The target is a CMP/dCMP-type deaminase domain-containing protein from Actinomycetes.

Target sequence: MTGVDLDALIDACRTALLASRHEHVQVAAAASTCSGGIYTGLQVRSVTCGHCSTCAEPVAIGAALGAGADDFDACVALRLGGTAEILSPCGACREVLRDHGFRRVIVAATDSGLITATPDELLPWS

Starting minibinder sequence: GLREKYEEVKELIEKLSEEEREKFSGIITLTEKAALQLEYAERKRKEGMSEEEEEFIKKNDEEFEEEMDERMEKLKKYFEEKKNN

This is the structural model for those sequences.
Amino acid sequence: MTGVDLDALIDACRTALLASRHEHVQVAAAASTCSGGIYTGLQVRSVTCGHCSTCAEPVAIGAALGAGADDFDACVALRLGGTAEILSPCGACREVLRDHGFRRVIVAATDSGLITATPDELLPWS
Amino acid sequence: GLREKYEEVKELIEKLSEEEREKFSGIITLTEKAALQLEYAERKRKEGMSEEEEEFIKKNDEEFEEEMDERMEKLKKYFEEKKNN
């Protein structure tokens, strides 16, 4: 497999977050494909209707699908903070990631490197 | 530059109460992004930058400076009006 380097995916996500100066955007996501594509998305937040908000991950997936790409590999989300923190996907996004066949989700960075998980590992057995 | 504007706005934000911070959430978010931009640019200078990265940083610095100027003036006006009440 020759997909996108995970550090490059994080960098793309970071620049997507930095390119937006909108007060409602505090989370960005990036999705890579096995063919080497990178697609980004920004959260869509509603202050008056909480359930109307959309996480960044589905937006990134939608961008890829709109471009005709669906061979998904990795996903990362970053939350605005001092150094942009890696954010694990919420439960709904974990389902969306599984449904689209993501192989890896970056869930944390440590001194030893990046921590990844499959969507199935992030979803509890029901 | 952007660092000087960031530091000035940060000092003003630190004077806001928790209630007032909700009113000024836009400048607070912008200021946090400016901090991230400054860190990103510093890291890329140490690692080496592509022409595309250099252009992104240059353009984005300029846009942050403009938006921070605009919001800093609103924040200064707020403190002046608050002092007169």
């Amino acid at each position: 497999m020759t997909g996108v380097d995970l550090d490059a995916l994080i960098d793309a996500c970071r620049t997507a977050l930095l390119a937006s100066r909108h007060e409602h955007v505090q989370v960005a996501a990036a999705a890579s494909t096995c063919s080497g594509g990178i697609y980004t998305g920004l959260q869509v937040r509603s202050v008056t209707c909480g359930h109307c908000s959309t996480c960044a991950e589905p937006v990134a997936i939608g961008a890829a699908l709109g471009a005709g790409a669906d061979d998904f590999d990795a996903c990362v989300a970053l939350r605005l903070g001092g150094t942009a923190e890696i954010l694990s996907p919420c439960g709904a996004c974990r389902e969306v990631l599984r449904d689209h066949g993501f192989r890896r989700v970056i869930v944390a960075a440590t001194d030893s490197g990046l921590i990844t998980a499959t969507p199935d590992e992030l979803l509890p057995w029901s | 530059g952007l660092r000087e504007k960031y530091e000035e706005v940060k000092e003003l934000i630190e004077k806001l109460s928790e209630e007032e911070r909700e009113k000024f959430s836009g400048i607070i978010t912008l200021t946090e992004k400016a901090a991230l931009q400054l860190e990103y640019a510093e890291r890329k200078r140490k690692e080496g930058m592509s022409e595309e990265e250099e252009e992104f940083i240059k353009k984005n610095d300029e846009e942050f400076e403009e938006e921070m100027d605009e919001r800093m003036e609103k924040l200064k006006k707020y403190f002046e009006e608050k002092k007169n009440n």

All structures and binding outcomes described here are computed predictions, not measurements.

Trial 1 makes two swaps in the starting binder, G26H in helix 2 and F64N in helix 3. G26 only grazes the target's E23, while F64 lies against the target's R21. The modelled interface deteriorates, and the starting design remains the baseline. The variant has no reliable placement on the target, so its contacts cannot be read. Losing the ring beside R21 may hurt, but the two swaps cannot be separated.

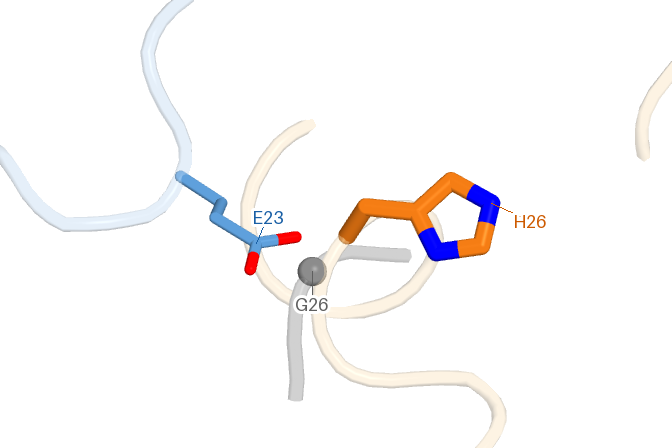
G26H beside the target's E23, with the old side chain in gray, the new one in orange and target residues in blue. In every panel, a dashed line is a polar contact in that particular model; the text counts only contacts that most of the models share.

Trial 2 tries T29R in helix 2, where threonine rests on the target's E23 and hydrogen-bonds to its Q26. The modelled interface holds steady, and the swap is not kept. Arginine only brushes the target's E23, Q26 and L80. The binder's L36 gains contact with L80, but some packing on the target's L18 and T83 is lost, so the changes may offset one another.

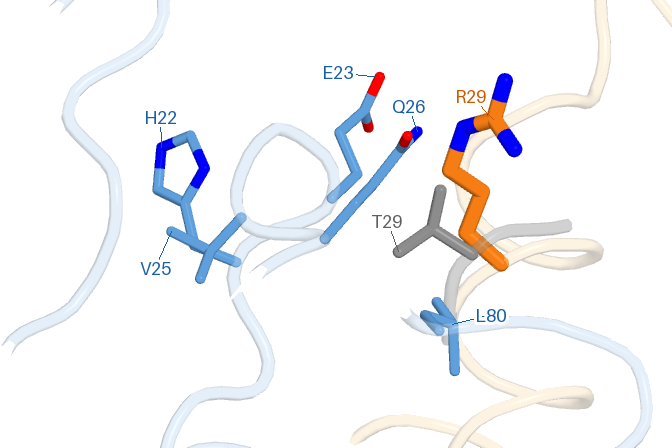
T29R with target residues H22, E23, V25, Q26 and L80.

In trial 3, E32R reverses the charge of a helix 2 residue that leans on the target's L80. There is little change in the modelled interface, and E32 stays. Arginine leans on L80 too, which suggests that this contact depends on the side chain's carbon stem more than on its charged tip.

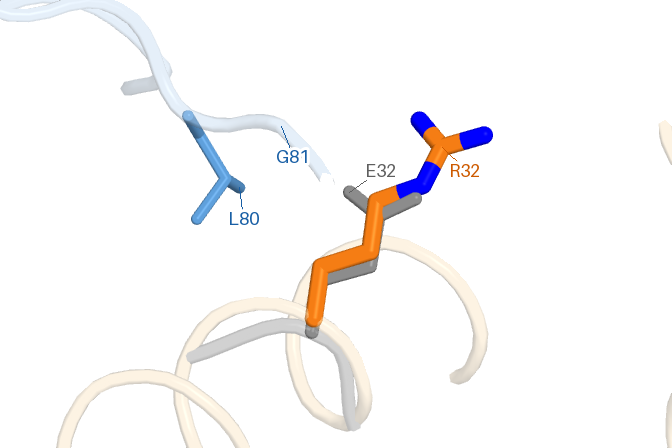
E32R next to the target's L80 and G81.

Trial 4 makes F64Y, adding a hydroxyl to the helix 3 ring that lies against the target's R21. The modelled interface improves, and Y64 enters the baseline. Tyrosine keeps the R21 contact and adds a hydrogen bond to the backbone of the target's L18. That bond probably explains the gain, since it anchors the ring without sacrificing its packing.

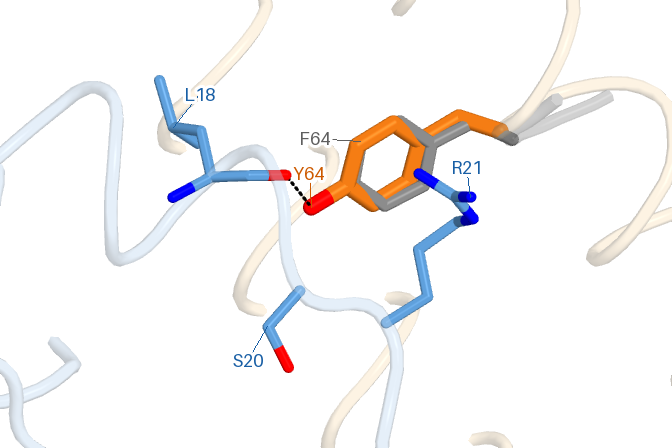
F64Y with the target's L18, S20 and R21.

The swap in trial 5 is K33N, in helix 2. This lysine hydrogen-bonds to the target's backbone at S20, H22 and V25 and lies alongside its L80. The modelled interface deteriorates sharply, so K33 is retained. No dependable binding arrangement emerges. Lysine's long arm can carry an amino group to the carbonyls of a loop, and the neutral asparagine is probably too short to do the same.

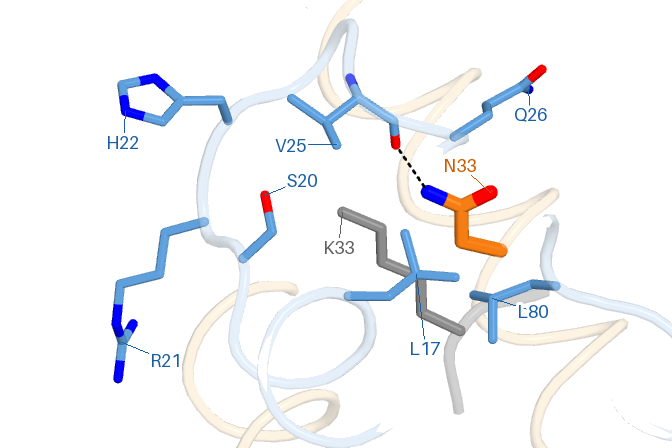
K33N among target residues including S20, H22, V25 and L80.

Trial 6 introduces R43E in helix 2. The arginine forms a salt bridge with the target's D11 but also sits near its positively charged R14. With this reversal the modelled interface improves, and E43 is carried forward. Glutamate bridges to R14, although it lies near the like-charged D11, and the binder's K44 is now close to R14 as well. Pairing with R14 may be the better trade because K44 already serves D11.

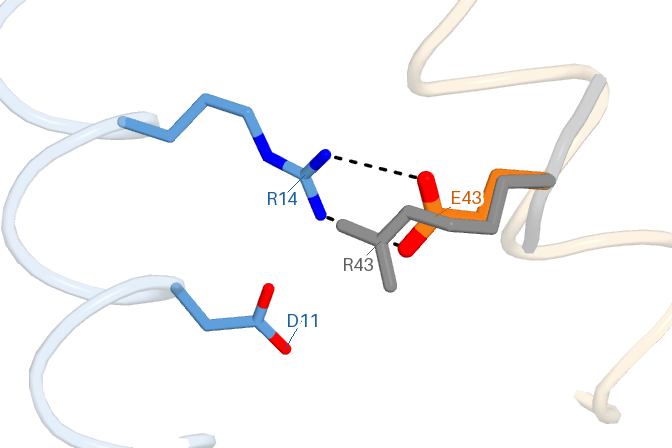
R43E with the target's D11 and R14.

Trial 7 pairs K33M with R71Y. K33 bonds to the target's loop backbone at S20, H22 and V25, and R71, in helix 3, forms a salt bridge with the target's E23. A large deterioration of the modelled interface follows, and both swaps are dropped. The variant cannot be placed with confidence. Methionine has length but no side-chain hydrogen-bond donor, a plausible cause, though removing the salt bridge could also contribute.

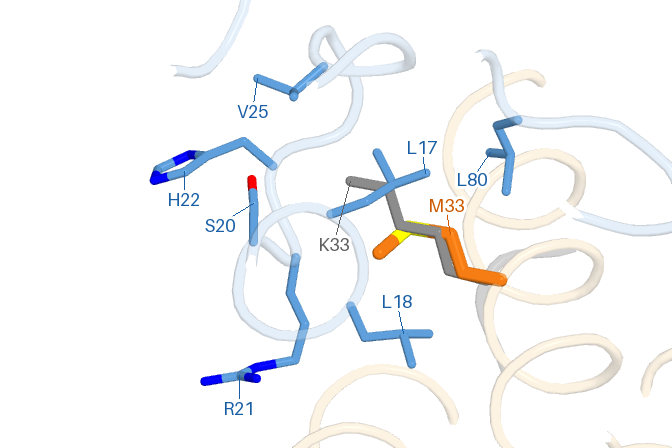
K33M, laid onto the earlier design's pose, near the target's S20, H22, V25 and L80.

Trial 8 tests Q37L at a helix 2 position that just reaches the target's L18. The modelled interface is essentially unchanged, and the baseline keeps Q37. Leucine settles against L18, but the binder's N60 loses its hydrogen bond to that residue's backbone, perhaps cancelling the hydrophobic gain.

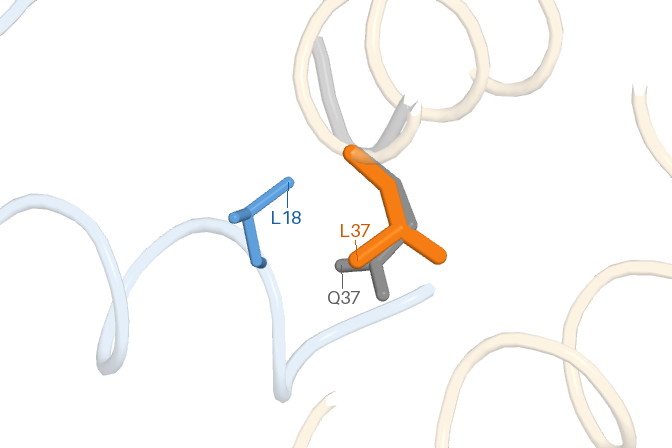
Q37L beside the target's L18.

Trial 9 combines V9S, T29R and K33R. V9, in helix 1, has no lasting target contact, T29 meets the target's E23 and Q26, and K33 holds the target's loop backbone. The modelled interface deteriorates, and the baseline stands. R29 lies against E23 and Q26, R33 bonds to the target's backbone at L17, S20 and V25, and further contacts appear elsewhere. These contacts do not explain the decline. Arginine may fit the loop less comfortably, or serine may weaken the binder's own fold.

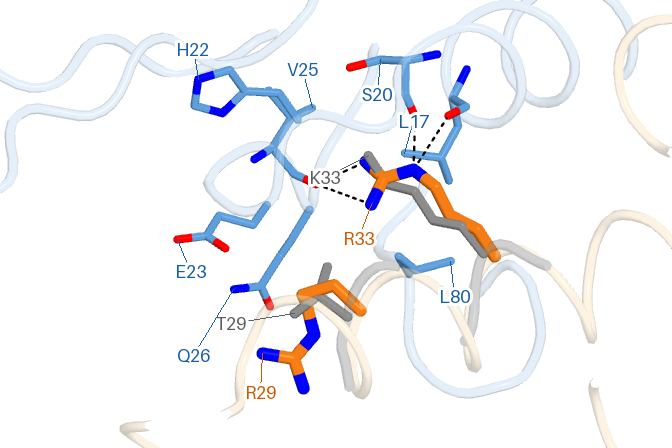
K33R and T29R with target residues including L17, S20, E23, V25 and Q26.

Trial 10 replaces three charged binder residues through K44L, E63L and E67V. K44 forms a salt bridge with the target's D11, while E63 and E67 in helix 3 both touch its R21, E63 through a salt bridge as well. Here the modelled interface deteriorates, and none of the swaps is kept. L44 has no steady partner, L63 retains only packing against R21, and V67 scarcely reaches it. The lost charge pairs are the likely cost, though no single swap can be blamed.

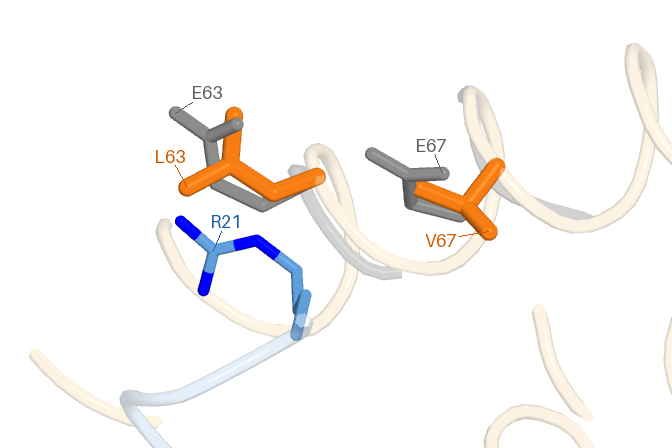
E63L and E67V around the target's R21.

Trial 11 makes T29D, L30I and E32I along helix 2. On the target, the threonine contacts E23 and Q26, the leucine R21 and the glutamate L80. The set is discarded because the modelled interface deteriorates. D29 keeps the Q26 hydrogen bond, I30 touches R21 and E23, and I32 still meets L80. However, the binder's L36 loses the target's L18 and A84, and its F56 also loses L18. That looser packing, or a new negative charge near E23, may be responsible.

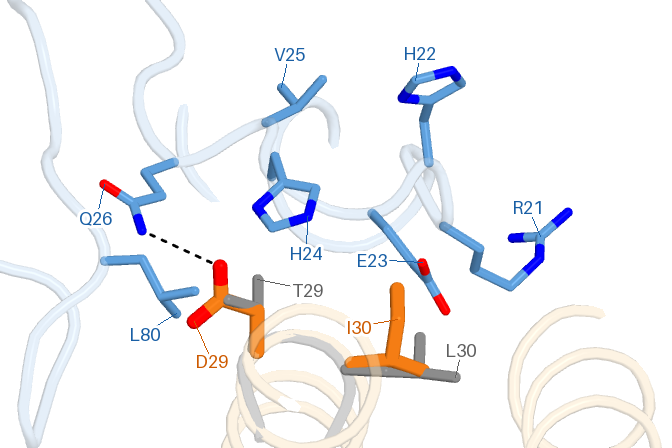
T29D and L30I with target residues including R21, E23, Q26 and L80.

In trial 12, L36F enlarges a helix 2 residue nestled among the target's R14, L18, T83 and A84. The modelled interface stays about level, so L36 remains. Phenylalanine keeps R14, L18 and A84, gives up T83 and reaches the target's L17 and L80, while the binder's Y40 gains a hydrogen bond to the target's D11. The patch seems to accept a ring without rewarding it.

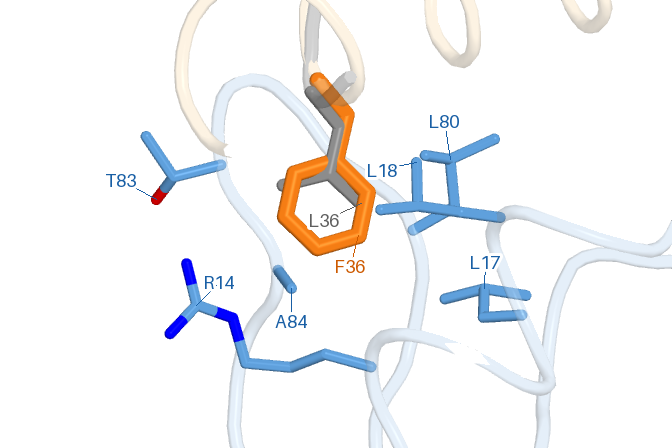
L36F among the target's R14, L17, L18, L80, T83 and A84.

Trial 13 tries L36W, replacing the same leucine that sits against the target's R14, L18, T83 and A84. This time the modelled interface deteriorates, and leucine is retained. Tryptophan keeps those partners and adds the target's L17 and L80, but the binder's T29 loses its hydrogen bond to the target's Q26. The indole may be bulky enough to shift helix 2 where phenylalanine is still accommodated.

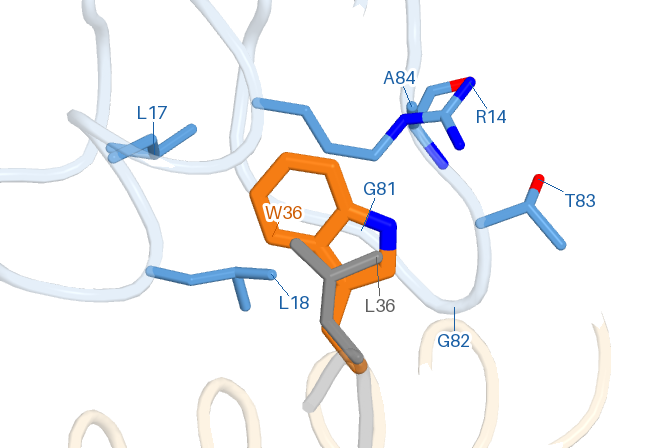
L36W with target residues including R14, L17, L18, T83 and A84.

Trial 14 brings together K33Y, E39N and Y64L. K33 bonds to the target's loop backbone, E39 in helix 2 skims the target's G82 and T83, and Y64 engages its L18 and R21. The modelled interface neither improves nor deteriorates appreciably, and the baseline is unchanged. Y33 hydrogen-bonds to the target's S20 and V25 backbone while lying against its L17, L18, R21 and L80. N39 bonds to the G82 backbone, and L64 keeps R21 but lacks the L18 bond. A long donor like tyrosine may partly stand in for lysine, although gains and losses could be masking each other.

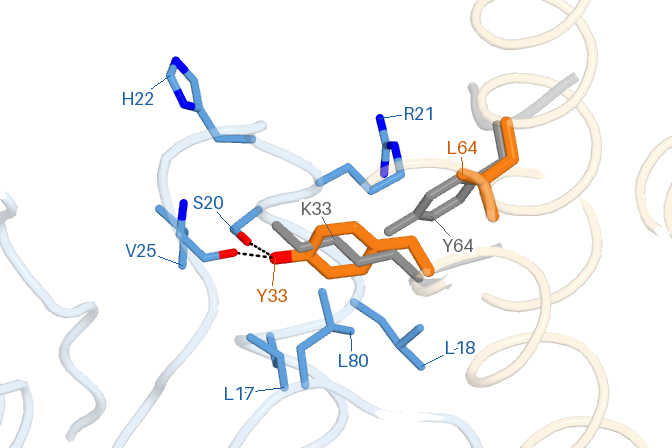
K33Y and Y64L with target residues including L18, S20, R21 and V25.

Trial 15 consists of E39D, F56M and E67K. E39 lightly touches the target's G82 and T83, F56 in helix 3 covers its T15 and L18, and E67 lies against its R21. The modelled interface deteriorates severely, and all three swaps are left behind. With no trustworthy bound structure, the cause is uncertain. A lysine near R21 could repel it, and methionine may cover the target's helix less well than a flat ring.

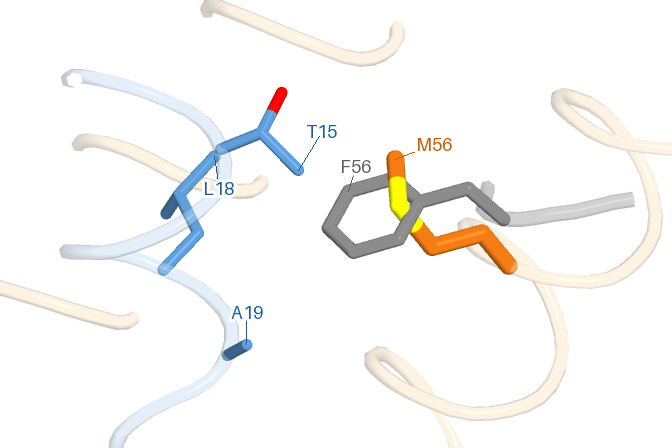
F56M near the target's T15, L18 and A19.

Trial 16 applies T29R, Q37L and D61A. T29 contacts the target's E23 and Q26, Q37 grazes its L18, and D61 in helix 3 has no consistent target partner. The modelled interface improves, and all three swaps join the baseline. R29 bonds to the E23 backbone and lies along the target's Q26 and L80, and L37 rests on L18. The binder's K33 keeps its bond to the target's S20 but loses those to H22 and V25. Since T29R and Q37L each make little difference alone, the gain may come from their combination or from alanine's preference for helices.

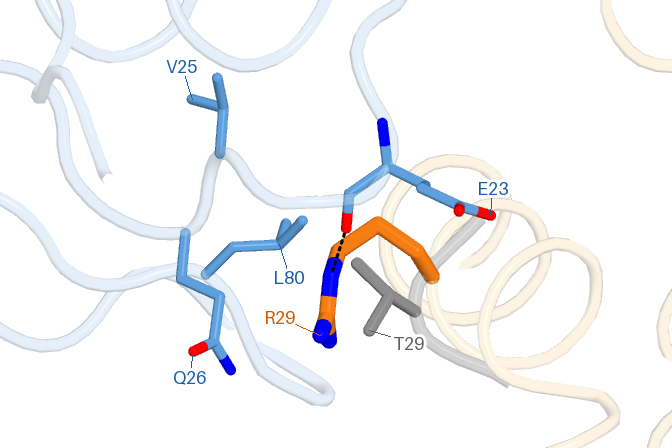
T29R with the target's E23, V25, Q26 and L80.

Trial 17 makes S25M in helix 2 and E54R in helix 3, where neither old residue touches the target consistently. The modelled interface improves, and the baseline takes both swaps. M25 only just reaches the target's E23, R54 has no stable contact, and the binder's Y64 regains packing against the target's R21. Such small changes do not clearly explain the result, and an indirect effect on the binder's helices is possible.

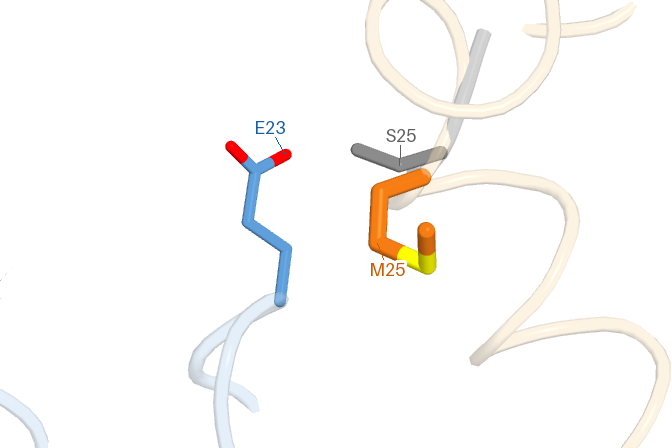
S25M beside the target's E23.

Trial 18 couples K33R with F79L. In this baseline K33 bonds to the target's S20 backbone, touches its L80 and sits near its like-charged R21, while F79 in helix 3 makes no steady target contact. The modelled interface deteriorates, and neither swap is adopted. R33 bonds to the target's backbone at L17, S20 and V25 and to the S20 side chain, so added hydrogen bonds do not ensure a better prediction. The cost could lie in arginine's fit or in the binder's internal packing around position 79.

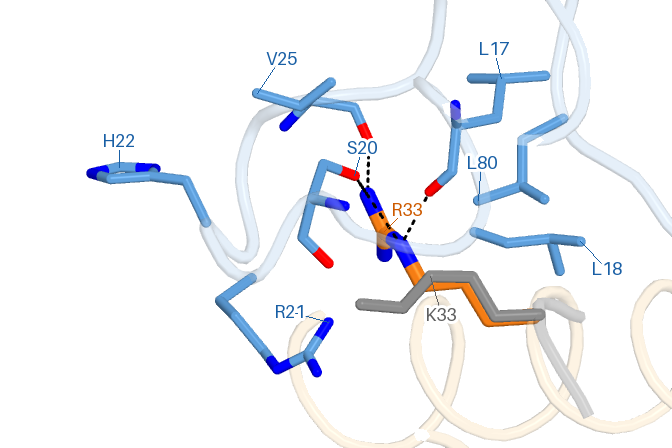
K33R with target residues including L17, S20, V25 and L80.

Trial 19 groups K33R with L38M and R71Q. K33 engages the target's S20 and L80, L38 in helix 2 has no regular target contact, and R71 pairs with the target's E23. The modelled interface comes out much the same, and the baseline is kept. R33 preserves the S20 backbone bond and lies against the target's L18, R21 and L80. Q71 loses the salt bridge, while the binder's R29 gains packing on E23, possibly in compensation. Arginine at position 33 thus appears tolerable in some combinations.

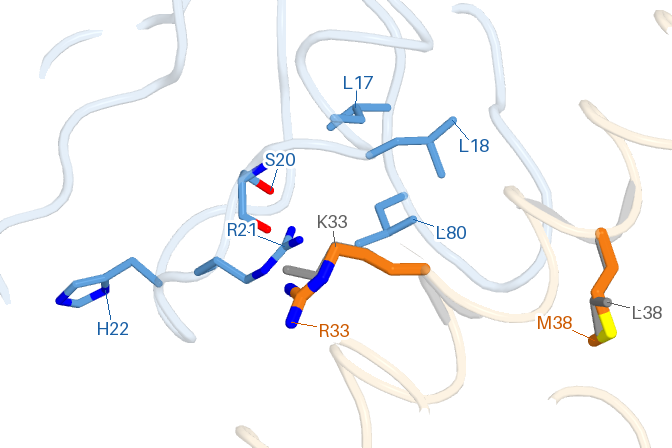
K33R and L38M with target residues including L18, S20, R21 and L80.

The best design overall is the baseline from trial 17, carrying S25M, T29R, Q37L, R43E, E54R, D61A and F64Y. Its modelled interface is greatly improved over the start and is predicted with confidence.

Final sequence: GLREKYEEVKELIEKLSEEEREKFMGIIRLTEKAALLLEYAEEKRKEGMSEEEREFIKKNAEEYEEEMDERMEKLKKYFEEKKNN

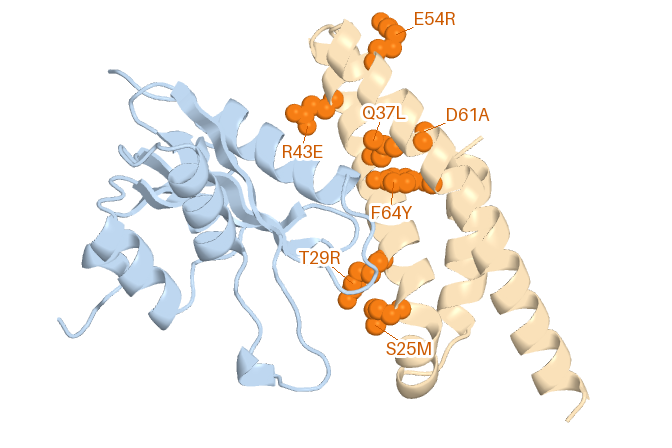
The whole final complex, with the target in pale blue, the binder in pale orange and side chains that differ from the start as orange spheres.

Against this target, the predictions favor a binder that covers the target's L18 and its neighbors with hydrophobic side chains, here the binder's L36, L37, Y40 and F56. Leucine is enough at position 36, where phenylalanine is tolerated and tryptophan is disfavored. Binder position 64 does better with tyrosine than phenylalanine, apparently because it both lies against the target's R21 and bonds to the L18 backbone. Position 33 favors a long hydrogen-bond donor that reaches the target's loop at S20. Lysine is the best-supported choice, as designs with arginine or tyrosine there at most match the baseline.

Around this center, the predictions favor complementary charges: binder E43 with target R14, binder K44 with target D11, and binder E63 with target R21. The bridge from binder R71 to target E23 seems more dispensable. Binder position 29 accepts threonine or arginine beside the target's Q26, and position 32 accepts a long side chain of either charge against the target's L80. The clearest thing to avoid is shortening position 33 to asparagine. Combined swaps also argue, less directly, against removing the donor at 33, replacing the charged rim with hydrophobic residues, or giving up the ring at 56 while placing a positive charge at 67.